The target is the dinitrogenase iron-molybdenum cofactor biosynthesis domain-containing protein from a Chloroflexota bacterium.

Target sequence: MNSRLRKMRIVFGSNDGENIVPDHMGTAEHFYIFDLFEDGSSLLVEKRGNTSPEEEEGVHGDVKKLAVAINIFEDCDVVLGRRGSPNFVRMRDNTGFQPVVTRVASFDGAMSGLARSFDEIFALVERRKRGERPSDIPIVGRGG

Starting nanobody, numbered sequentially along the chain: EVQLVESGGGLVQAGGSLRLSCVASGIDIDGQFMAWYRQPPGNERDWVATIGKHLARYADSVKGRFTVSRDNAKNTLYLQMNSLEPEDTATYYCWDFKYDIWGQGTLVTVSS

Backbone model:
Amino acid sequence: MNSRLRKMRIVFGSNDGENIVPDHMGTAEHFYIFDLFEDGSSLLVEKRGNTSPEEEEGVHGDVKKLAVAINIFEDCDVVLGRRGSPNFVRMRDNTGFQPVVTRVASFDGAMSGLARSFDEIFALVERRKRGERPSDIPIVGRGG
Amino acid sequence: EVQLVESGGGLVQAGGSLRLSCVASGIDIDGQFMAWYRQPPGNERDWVATIGKHLARYADSVKGRFTVSRDNAKNTLYLQMNSLEPEDTATYYCWDFKYDIWGQGTLVTVSS
Repeated sequence: MNSRLRKMRIVFGSNDGENIVPDHMGTAEHFYIFDLFEDGSSLLVEKRGNTSPEEEEGVHGDVKKLAVAINIFEDCDVVLGRRGSPNFVRMRDNTGFQPVVTRVASFDGAMSGLARSFDEIFALVERRKRGERPSDIPIVGRGG
Repeated sequence: EVQLVESGGGLVQAGGSLRLSCVASGIDIDGQFMAWYRQPPGNERDWVATIGKHLARYADSVKGRFTVSRDNAKNTLYLQMNSLEPEDTATYYCWDFKYDIWGQGTLVTVSS
């Protein structure tokens, strides 16, 4: 049964495995990869180290870090972060990744939000796989 | 200055093949996340293919007919297009994620 469920592969960056980094995800020490199923269940696929080179700090350094880090999660459908950024806009506009913003820091809270919005976000992912580039950046998580 | 320059477009009969090139300067394309897009006449730009360090992905409409690749020694990204259909008629663009830059495009016309 679970092998027939629709699923999305989610990546988020974290330094502690419990909370999504507040800054640009390219600065995270690790990327956590989960499969989220349409019934709300999830499965940890892998914890991957961030091997992006240490270069400049600031906006230019953030773009360079993400440009290398994107290859670490190239098999993912959804990129989950704490806030919108120019890099999220670049991903939204020109990549197959669906950016999603969470209002809550905790992974568990963010995944619950994704699960509640599964059909909406899955539809956006499917459009991207067909070659579309929708402009939506869904916001999930309670509070705000 | 970072530049991408596409070439290899032209007129081809349905069923034919073309190979497009995207020559990069000012950037080393080895391992870079890059893509091919196309813009049919009078339509929006559509994604065709993406190549990352380890994976290549294709839009459903071109899967099995198009292949993206790169030659790092020539600093060139390729799109091999086989079994061309009139619906493949478009201006083809290459794109680089790191610098968010586009080439000026190369026109492919597929006649029936």

Every structure, gain and loss described here is a computational estimate, not a measurement.

What is the likely effect of Phe33Ile + Gly52Ser + Ala59Ile on the starting nanobody, the first incumbent? In CDR1, Phe33 rests against target Ile70, Thr95 and Phe97. In CDR2, Gly52 grazes target Asn71 and Glu74, and Ala59 grazes target Lys129 and Arg130.

Prediction: Likely a large loss in binding. The design has no reliable placement on the target, and no single mutation can be blamed.

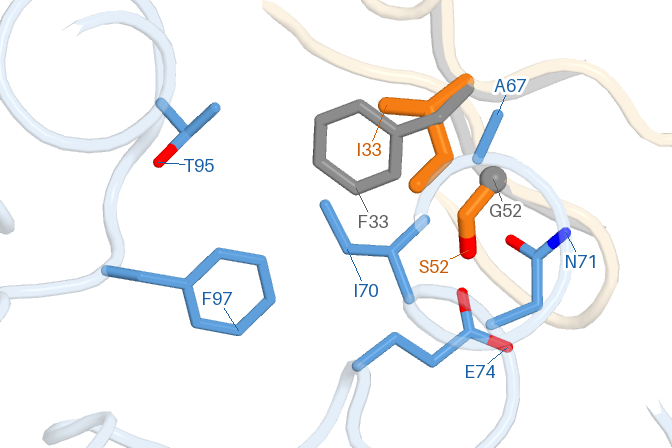
Phe33Ile + Gly52Ser overlaid on the earlier pose, with old side chains gray, new ones orange, and target residues, including Ile70 and Asn71, blue. These views use one predicted model apiece and draw its polar contacts as dashes; only those that persist from model to model count as bonds in the text.

How does Gly31Ser + Trp95Tyr + Phe97Glu affect recognition? The backbone of Gly31, in CDR1, hydrogen-bonds to target Asn71. In CDR3, Trp95 lies against target Arg90, Asn94 and Thr95, while Phe97 contacts target Leu66, Ala67, Ile70, Arg90, Met91 and Thr95.

Prediction: Recognition is expected to suffer badly, and no dependable complex emerges. A charge in a largely nonpolar patch could be costly, but the three effects cannot be separated.

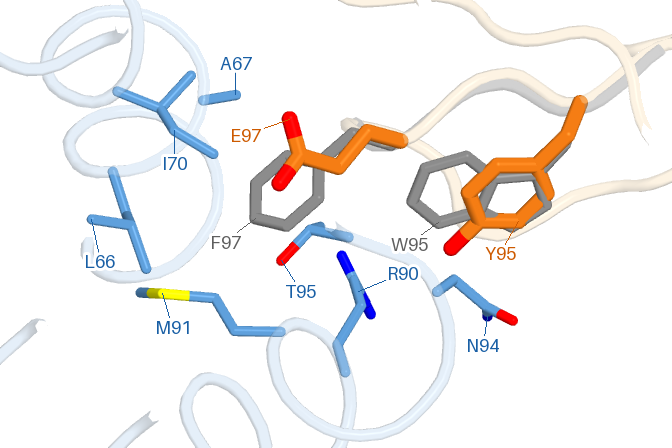
Trp95Tyr + Phe97Glu overlaid on the earlier pose, near target Ile70, Arg90 and Asn94.

Is there any binding benefit from Phe97Val alone? Binder Phe97 covers the patch around target Leu66 and Ile70, and its backbone hydrogen-bonds to target Arg90.

Prediction: None, it is a severe predicted liability. The binder's position becomes uncertain. Valine is nonpolar too, but probably too small to span the patch.

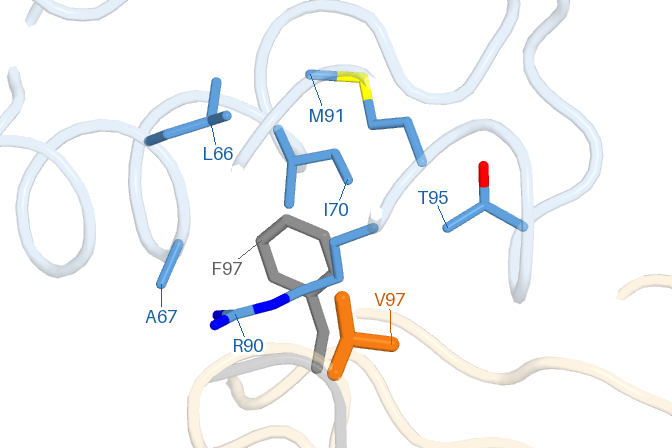
Phe97Val overlaid on the earlier pose, near target Leu66, Ile70 and Met91.

Does Phe33Leu give better affinity than the incumbent has? The original ring meets target Ile70, Thr95 and Phe97.

Prediction: No, far poorer computed affinity, with no trustworthy binding mode. Leucine keeps the hydrophobic character, which suggests that the flat shape of the ring matters.

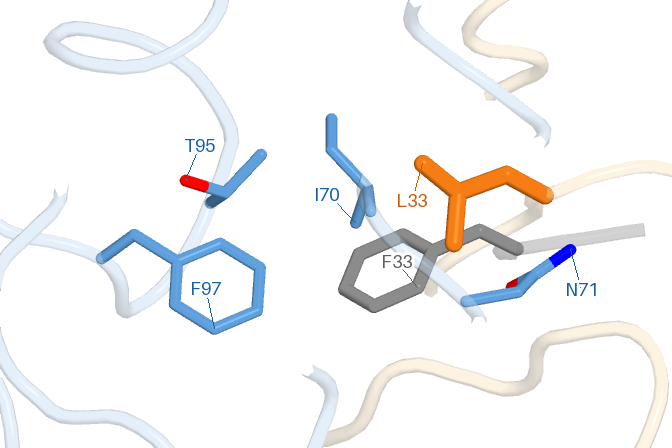
Phe33Leu beside target Ile70, Thr95 and Phe97.

What is the likely effect of Arg57Asn? This CDR2 arginine hydrogen-bonds to the backbone of target Glu74.

Prediction: Likely a large loss in binding. The new contacts cannot be assigned reliably. Asparagine can donate a hydrogen bond, but it is uncharged and may be too short to reach.

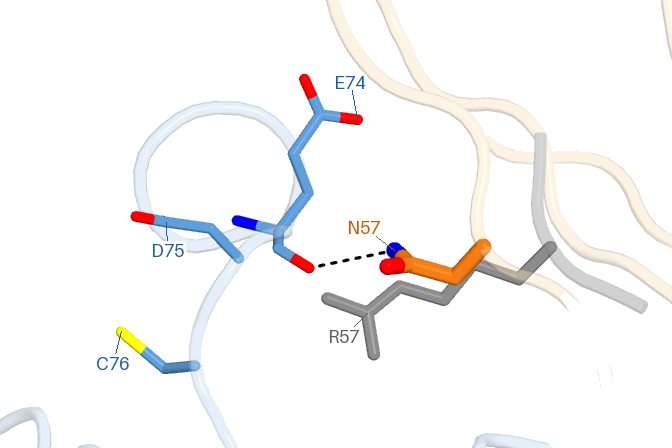
Arg57Asn beside target Glu74, Asp75 and Cys76.

What does Phe97Pro do to recognition? Binder Phe97 uses its ring against the target's nonpolar patch and its backbone to bond with target Arg90.

Prediction: Modelled recognition suffers greatly, leaving no convincing complex. Proline removes the aromatic surface and constrains the backbone, and either change could disrupt CDR3's fit.

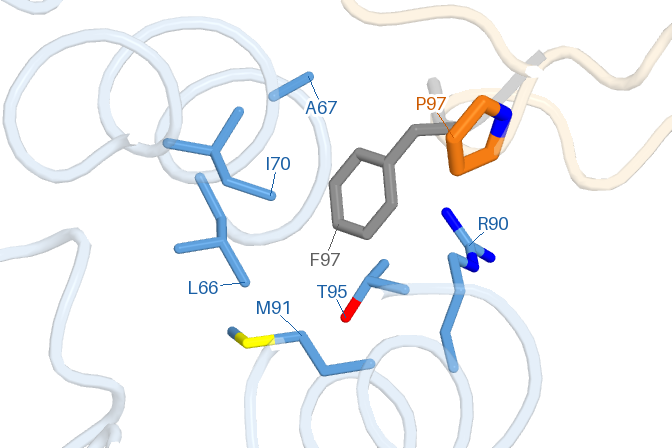
Phe97Pro overlaid on the earlier pose, near target Ala67, Ile70 and Arg90.

Does binding gain anything from Trp95Lys? The tryptophan sits against target Arg90, Asn94 and Thr95.

Prediction: No, it is expected to be a major liability. The binder cannot be placed with confidence. A flexible chain may substitute poorly for a ring, especially when it brings positive charge near target Arg90.

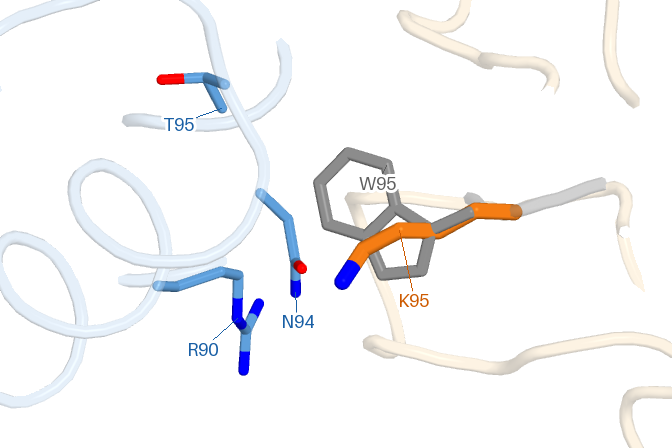
Trp95Lys overlaid on the earlier pose, near target Arg90, Asn94 and Thr95.

Does Arg57Lys improve on the incumbent's affinity? The arginine's contact is its hydrogen bond to the backbone of target Glu74.

Prediction: Yes, better predicted affinity, and Arg57Lys is carried forward in the new incumbent. Lysine makes the same bond. Set beside asparagine, this suggests a need for a long, positive donor, though the contacts do not explain lysine's edge over arginine.

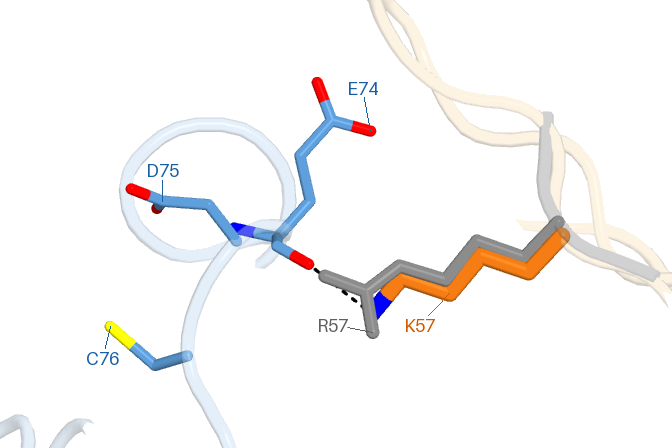
Arg57Lys beside target Glu74, Asp75 and Cys76.

What is likely to follow from Gly52Lys? The glycine makes only glancing contact with target Asn71 and Glu74.

Prediction: Likely a steep loss in binding, with no well-defined complex. There may be no room for a side chain, or CDR2 may need a backbone shape that glycine adopts most easily.

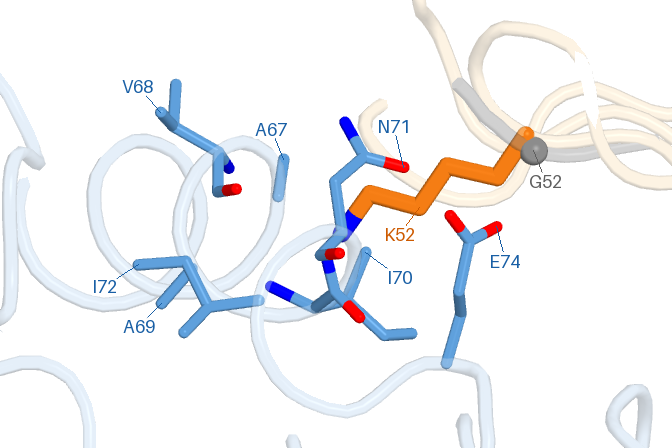
Gly52Lys overlaid on the earlier pose, near target Ile70, Asn71 and Glu74.

How does recognition respond to Leu55Phe? This CDR2 leucine leans on target Glu74 and Asp75, and its backbone hydrogen-bonds to that glutamate.

Prediction: Recognition is computed to suffer heavily, and the bound arrangement is uncertain. A larger, rigid ring may fit poorly against this target loop.

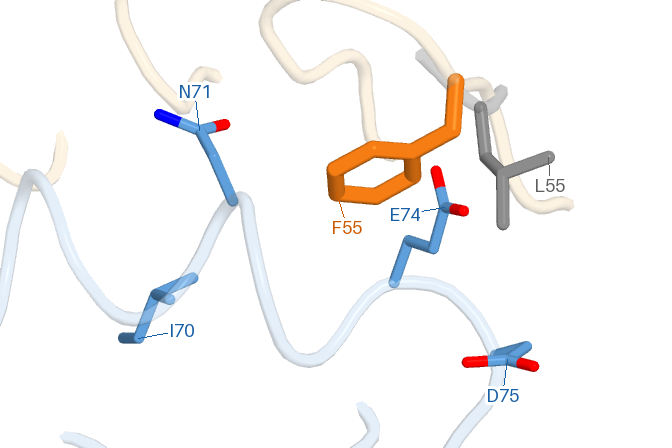
Leu55Phe beside target Asn71, Glu74 and Asp75.

Is there any binding benefit from Gly52Asp + His54Lys + Tyr58Phe, all in CDR2? Gly52 skims target Asn71 and Glu74, and Tyr58 skims target Lys129. His54 rests on target Glu74 and bonds to it through its own backbone.

Prediction: None, the combination is a serious predicted liability and yields no credible placement. Losing Gly52 could be enough, given Gly52Lys, but the other mutations may contribute.

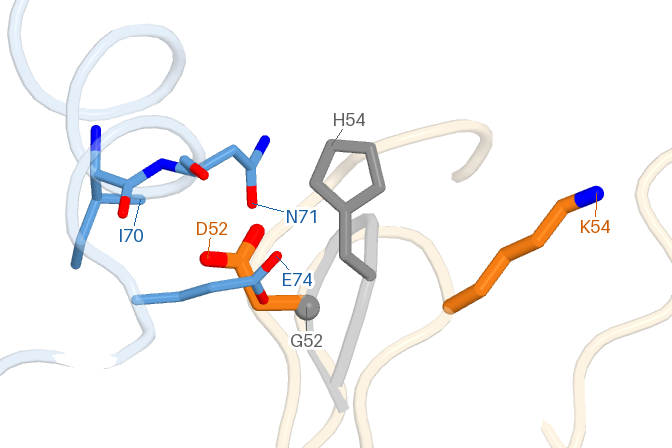
Gly52Asp + His54Lys overlaid on the earlier pose, near target Ile70, Asn71 and Glu74.

Does Trp95Ser give better affinity than the incumbent has? The tryptophan presents a broad face to target Arg90, Asn94 and Thr95.

Prediction: No, much poorer modelled affinity, without a dependable set of contacts. A small neutral residue fails as lysine does, pointing to the missing ring as a shared cause.

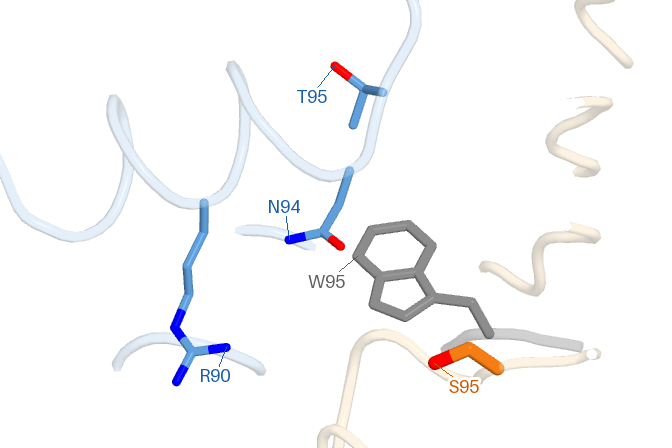
Trp95Ser beside target Arg90, Asn94 and Thr95.

What is the likely effect of Gly52Leu? Here a nonpolar side chain replaces the glycine that brushes target Asn71 and Glu74.

Prediction: Likely a large loss in binding, with no secure fit. Charged and nonpolar replacements both fail, so space or backbone shape is a likelier cause than polarity.

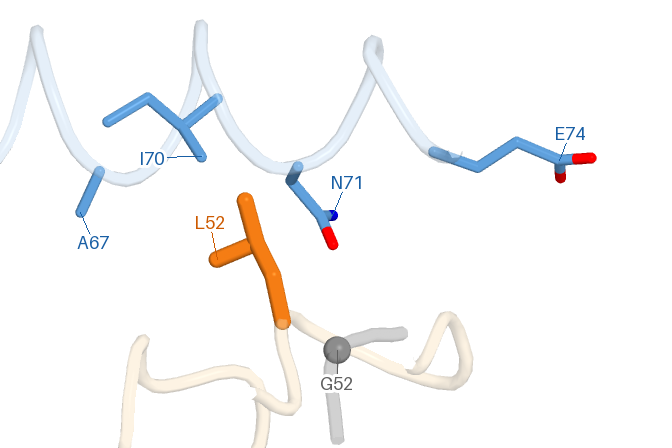
Gly52Leu beside target Ile70, Asn71 and Glu74.

How does Phe33Ser + Tyr58Phe + Phe97Trp affect recognition? Both binder phenylalanines count target Ile70 and Thr95 among their contacts, while Tyr58 only just reaches target Lys129.

Prediction: Recognition is expected to suffer severely, and the modelled complex is unreliable. Removing one ring and enlarging another could each spoil the fit, but neither change is isolated.

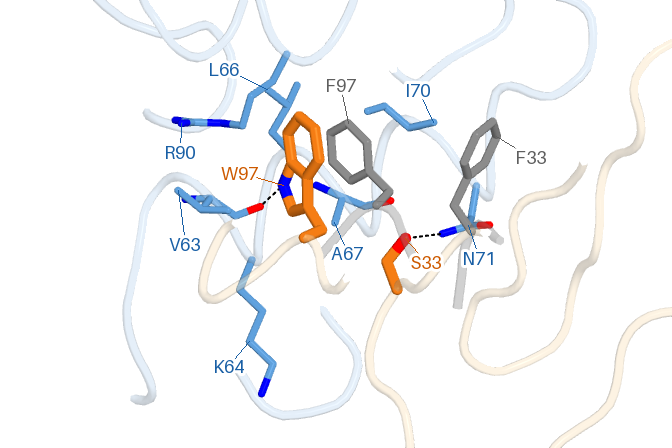
Phe33Ser + Phe97Trp beside target Leu66, Ala67, Ile70 and Arg90.

Does binding benefit from Phe33His + Lys98Leu + Tyr99Ser? Phe33 meets target Ile70, Thr95 and Phe97. In CDR3, Lys98 lies against target Lys64 and Ala67 and bonds through its backbone to target Arg90, which Tyr99 grazes.

Prediction: Yes, a predicted benefit, and all three mutations join Arg57Lys in the incumbent. His33 retains only the contact with target Ile70. Leu98 keeps the lysine's contacts and adds target Val63, while Ser99 remains peripheral. Binder Trp47 also gains a backbone-to-backbone hydrogen bond with target Gly131. Leucine may suit this helix surface and avoid repulsion from target Lys64, while histidine preserves a ring, but the credit cannot be divided.

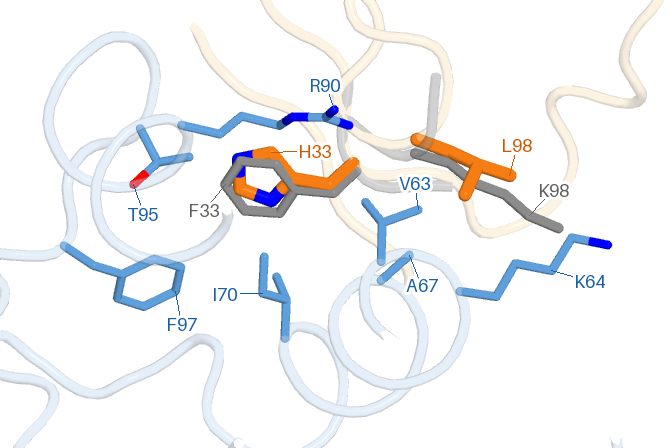
Phe33His + Lys98Leu beside target Val63, Lys64, Ala67 and Ile70.

Does Leu55Thr raise affinity above the incumbent's? The leucine touches target Glu74 and Asp75, with its backbone bonded to the former.

Prediction: No, poorer predicted affinity. Thr55 keeps both interactions with target Glu74 and adds a hydrogen bond to it, but loses target Asp75. The extra bond apparently does not repay the lost packing.

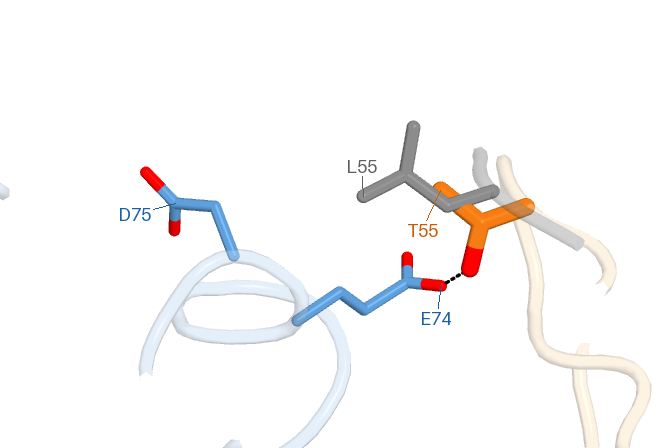
Leu55Thr beside target Glu74 and Asp75.

What is the likely effect of Trp95His? In the incumbent, the tryptophan rests against target Asn94 and Thr95.

Prediction: Likely a gain in binding, and the mutation is kept. His95 contacts only target Asn94, which gains packing from binder Phe97 and a hydrogen bond from binder Asp100. Binder Asp60 forms a backbone-to-backbone bond with target Lys129, while binder Tyr37 loses its contacts with target Asn94 and Arg133. A smaller ring may let the interface resettle while keeping a flat face that lysine and serine lack.

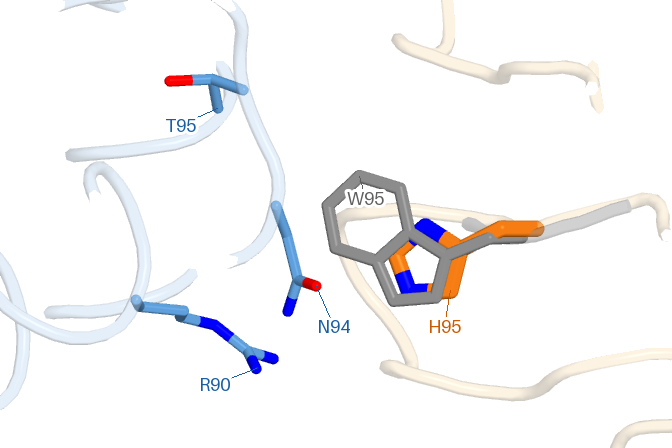
Trp95His beside target Arg90, Asn94 and Thr95.

The best design overall carries Phe33His + Arg57Lys + Trp95His + Lys98Leu + Tyr99Ser. It is predicted to bind far better than the start, with a confidently modelled interface.

Final sequence: EVQLVESGGGLVQAGGSLRLSCVASGIDIDGQHMAWYRQPPGNERDWVATIGKHLAKYADSVKGRFTVSRDNAKNTLYLQMNSLEPEDTATYYCHDFLSDIWGQGTLVTVSS

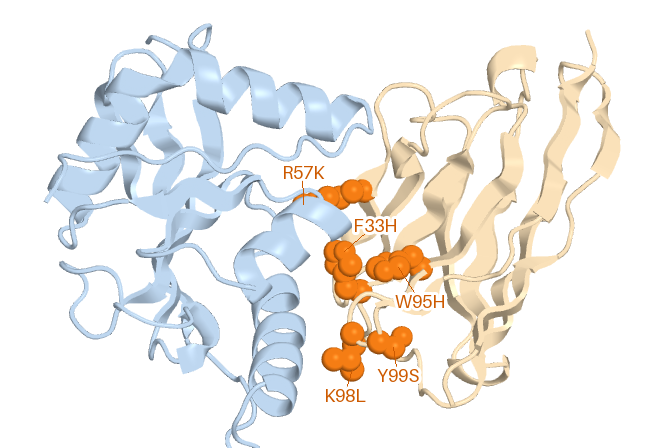
The final complex, with the target pale blue, the binder pale orange and side chains that differ from the start as orange spheres.

Against the target's helices, the predictions favor rings and nonpolar packing. Binder Phe97 covers the patch around target Leu66, Ala67 and Ile70, and histidine is the preferred residue tried at binder position 95, facing target Asn94. Position 33 appears to need a flat ring against target Ile70. Leu98 extends the contact to target Val63, though it is supported only together with His33 and Ser99.

Around target Asn71 and Glu74, the predictions favor backbone hydrogen bonds from binder positions 31 and 53 to 55, with glycine at 52, leucine at 55 and a long positive donor, preferably lysine, at 57. In the framework, Trp47 holds target Gly131 and Arg133, and Asp60 holds target Lys129.

They disfavor adding a side chain at binder position 52, shortening 57 to asparagine, exchanging Leu55 for phenylalanine or threonine, and giving up the aromatic ring at 33, 95 or 97.